Designing a nanobody against a GntR family transcriptional regulator

The surface we are looking at belongs to a GntR family transcriptional regulator from Actinomycetes. Our nanobody covers a patch of strands carrying aromatic and aliphatic side chains, flanked by a proline-rich stretch and a glutamate-rich helix.

Here is the target: MTDRDFQPYRRVSPSRLRDRARSVWAADDPDRPPVVSDLVVAEEVPPPRVAEALGLDADALALVRRRVYLVEERPIQLAWTYYPAELVRESAIAEPETGPGGAYARLAELGSAPVRFREELRSRMPSHEEREVLRLGQAVPVIHVTRTAYQADDAAVEVNEMVLDAAAYVLEYHF

And here is the starting nanobody: DVQLQASGGGSVQAGGSLRLSCVASQNISDFDSIGWYRQVPGSQRERVALIYDDKKKYAGSVEGRFTISRDNAKNSIYLQMNNLKPEDSAVYYCRAYGFRDYWGQGTQVTVSS

In silico complex, binder last:
Amino acid sequence: MTDRDFQPYRRVSPSRLRDRARSVWAADDPDRPPVVSDLVVAEEVPPPRVAEALGLDADALALVRRRVYLVEERPIQLAWTYYPAELVRESAIAEPETGPGGAYARLAELGSAPVRFREELRSRMPSHEEREVLRLGQAVPVIHVTRTAYQADDAAVEVNEMVLDAAAYVLEYHF
Amino acid sequence: DVQLQASGGGSVQAGGSLRLSCVASQNISDFDSIGWYRQVPGSQRERVALIYDDKKKYAGSVEGRFTISRDNAKNSIYLQMNNLKPEDSAVYYCRAYGFRDYWGQGTQVTVSS
């Protein structure tokens, strides 16, 4: 499959879809579900910006789920999802399979269901590693998305760092 | 895939100085953060000094005595350690955090009274 034939993958803002989606979720791309590759689940001292976002002390551990998403065998996203390690260590979030309903269902079982999200988006050129892993062509930029999930008392419970192949995505927002 | 080579450890008397070096096999400007940790036997690794977003952060116990720096052309970071104390004795590790979490093998620093 050539780059000419790849239709951009549509990413729709989850906050608007959660509240008022009358267009079906099928308007995303249900025929091309992403495949997870290179999954690593580990406890690590996170980058300072992630520690700050989660309200962690500088040396505190986060549980990270790091992976590559592929659509039609094309790597389109790198993702690091961080949780306070103390919160999730004994849950299925710390396992390769998170179980029915995924990580948010596990967070809800822990009393930490996300209720609010914030996304910060930034365009930049990729690092050498990002270019290799995403198999990026010459001069293709990335979109770096940081999504923070907050539970009801406004404590952050998840930071998702995503690096998107800008040539492979359409980012769609409904207001 | 990324290799980090730490060096410059050794034995010194209290009040002395050492300079640690860490050479990366790839461009260090690509990492989200890069810096130094230390560990004494039986304890967890603790952060000593870190560079991220062009800012420097230090552990409170070393601030004013240790200086982290980098040389992008040599893919290297350094830790200048002045006025060393016996409690600074540890294995010092360099760490780079990018797509993956990378650690060097460590270099021993021993400070005698």

Numbering runs sequentially along each chain, with no antibody scheme. All structures and outcomes come from computation, not experiment. Each design mutates the best nanobody so far, which I call the template.

Taken alone, the Y52L+Y97F variant is predicted to bind far less tightly than the template. In CDR2, Y52 rests on target P48 and hydrogen-bonds to target E52. In CDR3, Y97 lies against target P47 and bonds to target E44 and Y82. Both hydroxyls disappear together, so we cannot apportion the blame.

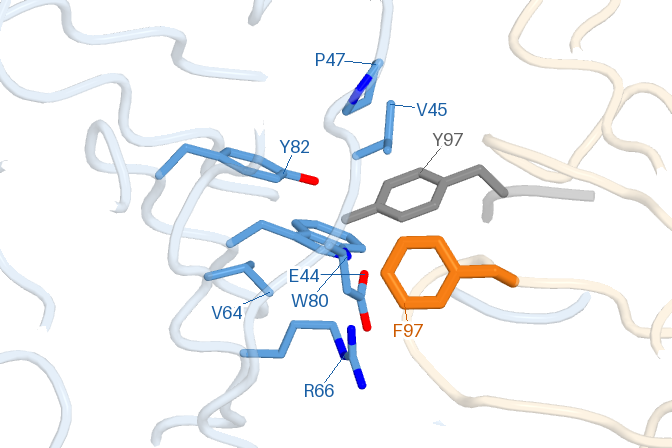
Y97F near target E44, P47 and Y82, with the old side chain gray, the new one orange and target residues blue. These views use one predicted model apiece and draw its polar contacts as dashes; the discussion ignores those that don't recur across predictions.

The R100F+D101S variant's affinity is estimated to be lower than the template's. In CDR3, R100 touches target R66 and D101 touches target E44, both like-charge pairings. Removing them sounds helpful, but the variant has no reliable placement, and the contacts leave the loss unexplained.

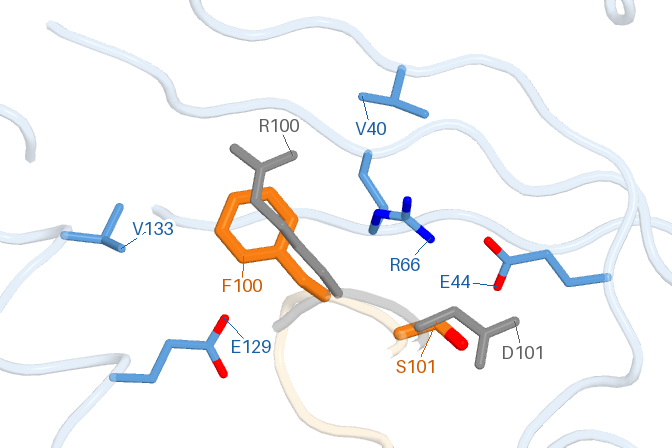
R100F+D101S with target E44 and R66.

The short version for Y97L+D101N: worse predicted binding. Asparagine removes the charge beside target E44, but leucine cannot replace the tyrosine's hydrogen bonds. That may be the greater cost, though we have no dependable structure to check.

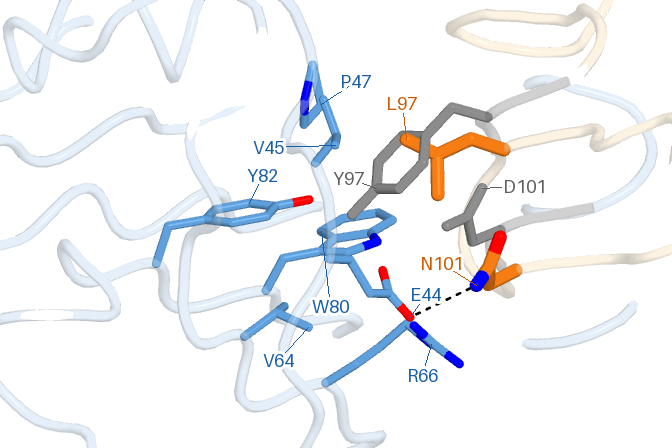
Y97L+D101N beside target E44, R66 and Y82.

Looking at Y97R, the predicted verdict is neutral, and the template stays. Arginine trades the tyrosine's contacts for a salt bridge to target E44, while approaching the positive target R66. The nanobody shifts: its Y52 gains target V45 and P46, while its D32 loses a salt bridge to target R49. Gains and losses seem to cancel.

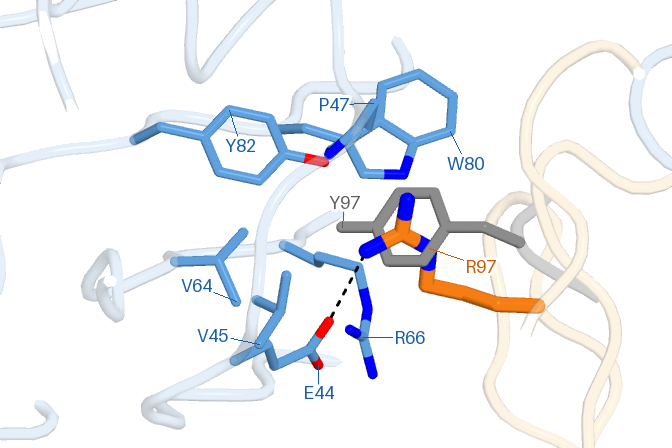
Y97R among target E44, R66 and Y82.

After D30S+Y97N+D101I, the binder is expected to bind far more loosely. In the template, CDR1 residue D30 touches target S127 and bonds to the backbone of target H128. That residue changes along with both partners of target E44. Asparagine may be too short at 97, but the new arrangement is uncertain.

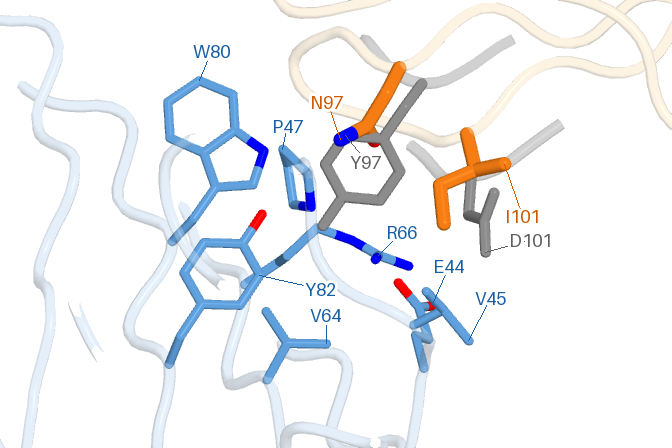
Y97N+D101I with target E44, P47 and Y82.

For S33V+R95Y+Y102R, predicted affinity is sharply down. S33 in CDR1 only grazes target P48, whereas in CDR3, R95 bonds to the backbone of target V45 and Y102 to target E129. Arginine might seem a natural partner for that glutamate, yet no convincing complex emerges, perhaps because two hydrogen bonds are disturbed at once.

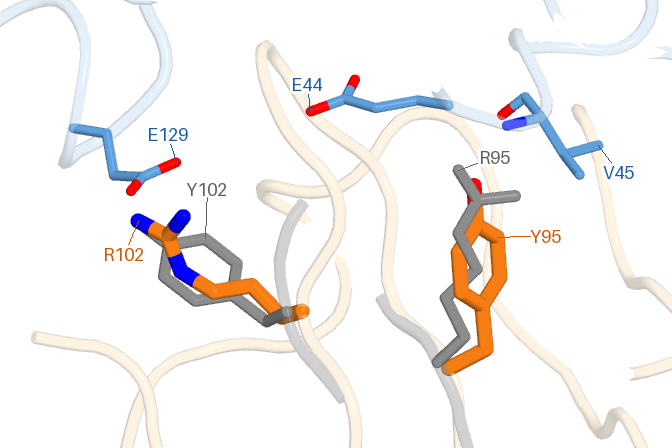
R95Y+Y102R laid onto the earlier pose, near target E44, V45 and E129.

Taken as a set, S29D+I34V+K56I is predicted to bind more tightly than the template. The first two positions are in CDR1 and the third is in CDR2. None keeps a steady hold on the target before or after, so contacts do not explain the gain. All three mutations go into the template.

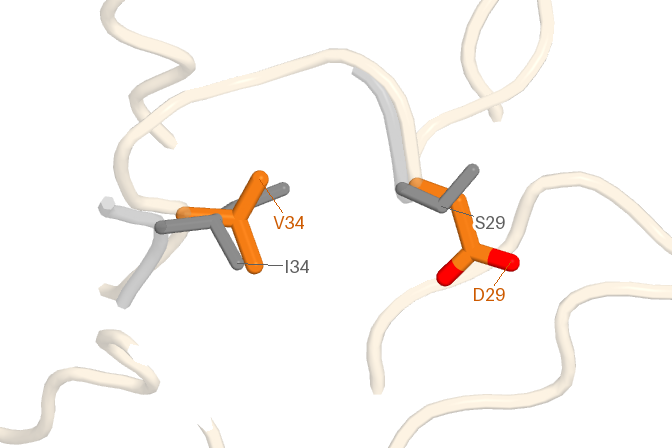
S29D+I34V, with no target residue close enough to draw.

The Y97I variant's affinity is estimated to be far below the template's. Here position 97 changes alone. Isoleucine's side chain cannot hydrogen-bond to target E44 or Y82, and the nanobody loses its well-defined placement. Since arginine is tolerated, I infer that polarity and reach matter more than the ring.

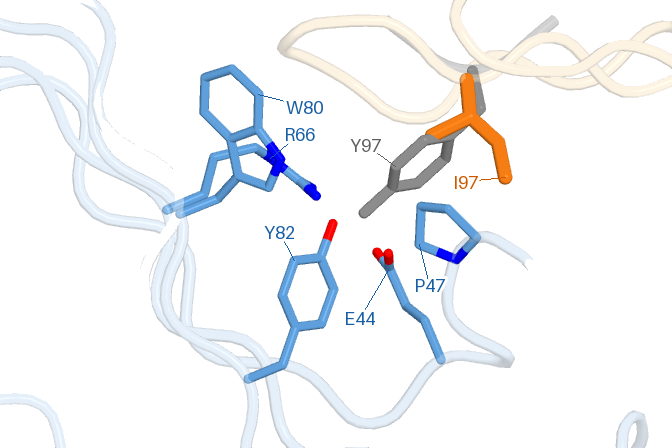
Y97I facing target E44, P47 and Y82.

In short, Y52Q+F99Y+D101E is predicted to bind worse. Q52 keeps the contact with target P48 and adds a bond to the backbone of target R49, while E101 still faces the like charge of target E44. In CDR3, F99 nestles among target R66, V68, L78, W80, E129 and V133. Tyrosine loses target V68 and a backbone bond to target R66. Its hydroxyl may suit this largely nonpolar pocket poorly, though it is not tested alone.

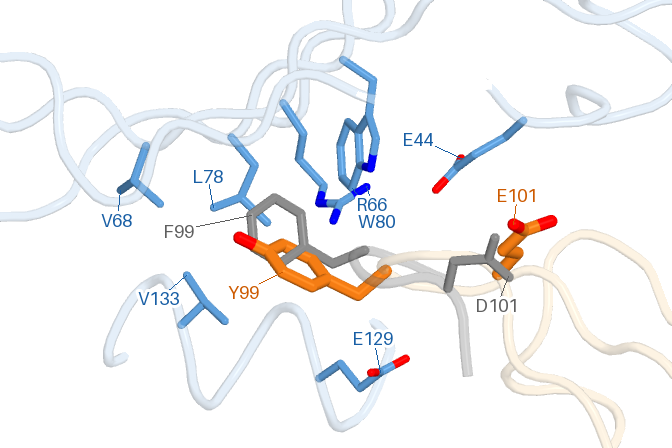
F99Y+D101E with target E44, R66, V68, L78 and W80.

For G98S, the computed verdict is strongly unfavorable. This CDR3 glycine bonds through its backbone to target W80. Serine might disturb the loop's shape, but without a trustworthy pose that remains a guess.

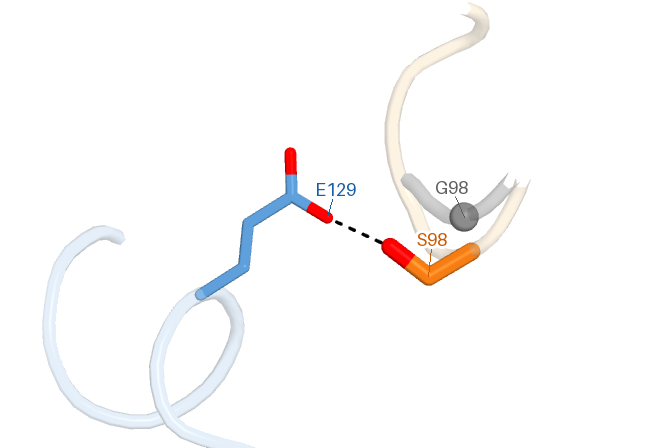
G98S near target E129.

After G98F+F99W, the binder is expected to hold on much more loosely. Both residues grow where the template's backbone bonds to target W80, and the modelled complex becomes unreliable. Crowding around the pocket is plausible, from either ring or both.

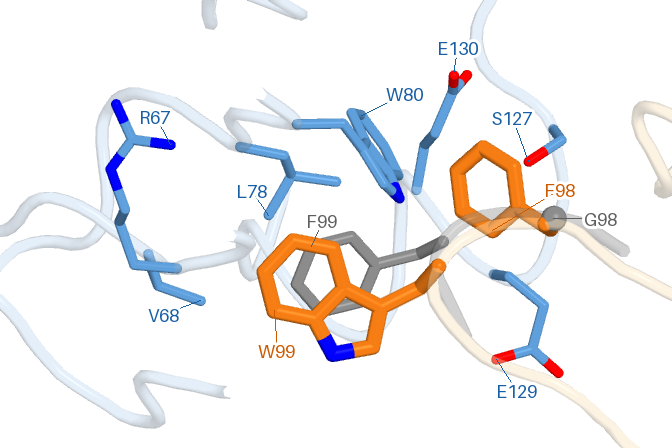
G98F+F99W among target V68, L78, W80, E129 and E130.

With D53E+Y97Q, predicted affinity is sharply up. Glutamine keeps the bond to target E44, gives up target Y82, bonds to the backbone of target V45 and lies against target P46 and P47. That fits our idea of a polar side chain with reach. In CDR2, E53 just brushes target R49, where D53 has no lasting contact. Elsewhere, binder D1 and Q26 gain bonds to the target's acidic helix, while binder D30 lets go of target H128. The credit belongs to the pair, and both are carried forward.

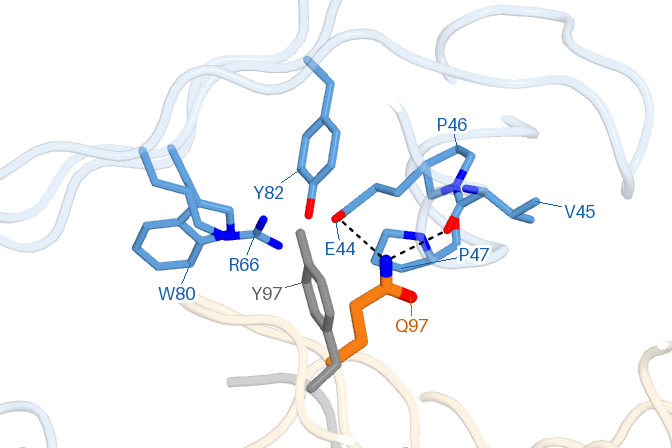
Y97Q alongside target E44, V45, P46 and P47.

Taken alone, G98H is predicted to bind more tightly than the template. Histidine keeps the backbone bond to target W80, leans on that residue and hydrogen-bonds to target E130. So there is room here, apparently for a ring that also offers a polar partner. Meanwhile, binder E53 takes over from D32 in the salt bridge to target R49, and binder F99 regains a lost contact with target V68. H98 joins the template.

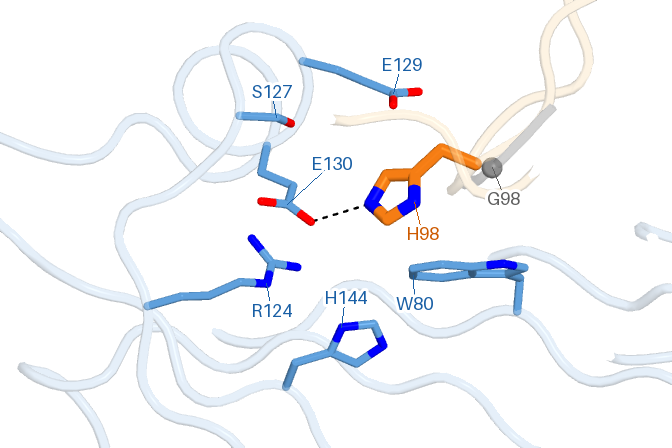
G98H with target W80, E129 and E130.

The Y52F+R95N variant's affinity is estimated to be much lower than the template's. Phenylalanine still rests on target P48 but cannot bond to target E52, and the shorter N95 no longer reaches the backbone of target V45. Either missing bond could matter.

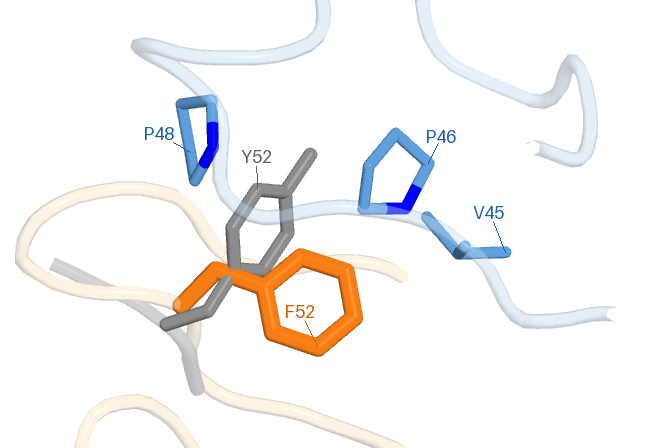
Y52F near target V45, P46 and P48, with the old binder laid onto the new pose.

The short version for Y52L: much worse predicted binding. Leucine loses both target P48 and E52 and touches target V45 instead. Farther away, binder V2 and Q26 lose target E129. This single mutation suggests that the tyrosine helps position the whole nanobody.

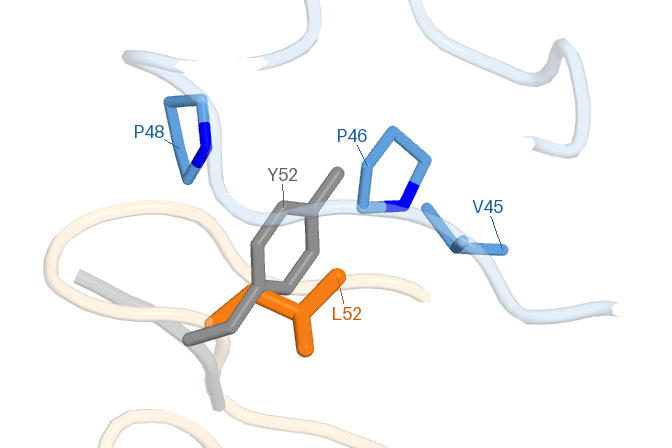
Y52L beside target V45, P46 and P48, with the old binder laid onto the new pose.

Looking at D32E+S33P, the predicted verdict is strongly unfavorable. Both CDR1 residues sit against target P47 in the template. Glutamate adds length and proline constrains the backbone, so either could spoil the fit, although no reliable structure shows how.

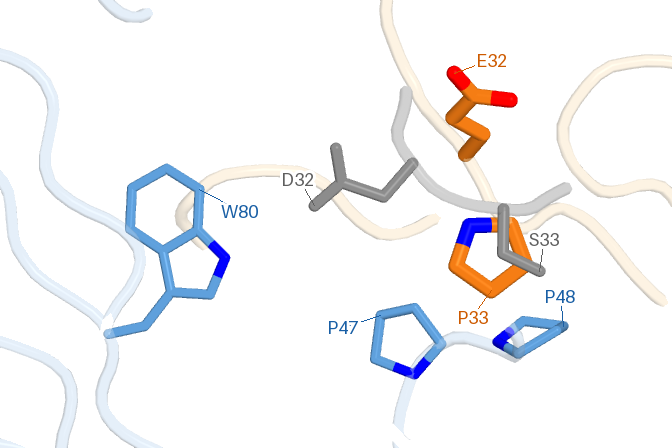
D32E+S33P with target P47, P48 and W80.

The best design overall carries S29D+I34V+D53E+K56I+Y97Q+G98H. Its interface is modelled with confidence, and it is predicted to bind far better than the start.

Here is its sequence: DVQLQASGGGSVQAGGSLRLSCVASQNIDDFDSVGWYRQVPGSQRERVALIYEDKIKYAGSVEGRFTISRDNAKNSIYLQMNNLKPEDSAVYYCRAQHFRDYWGQGTQVTVSS

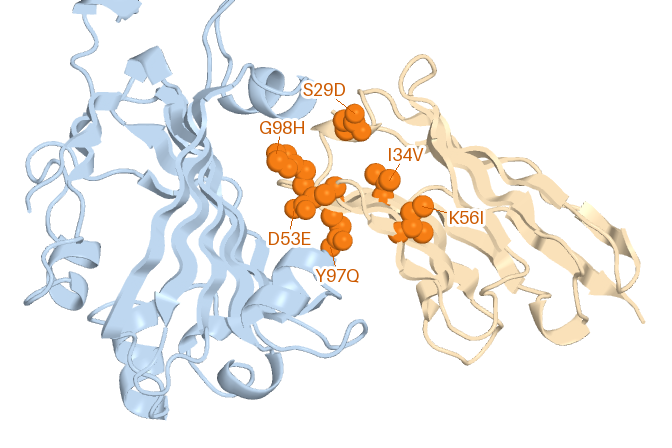
The whole final complex, with the target pale blue, the binder pale orange and side chains that differ from the start as orange spheres.

So what does this target want? The predictions favor an interface centered on binder positions 97 to 99. At 97, they favor a polar side chain with reach, such as glutamine, which in the final model holds the backbone of target V45 and touches target P47. At 98, they favor histidine against target W80 and E130, and at 99, phenylalanine in the pocket by target V68, L78 and W80. Around that core, they favor keeping binder Y52 on target P48 and E52. Less directly, they support binder E53 opposite target R49 and the hydrogen bonds of binder R95 and Y102.

On the binder, they argue against leucine at 52, nonpolar side chains at 97 and serine at 98. From combined mutations only, they also discourage enlarging F99 or reshaping positions 32 and 33. And be wary of tidying away like charges: no design that removes the charge of binder D101 is predicted to bind better.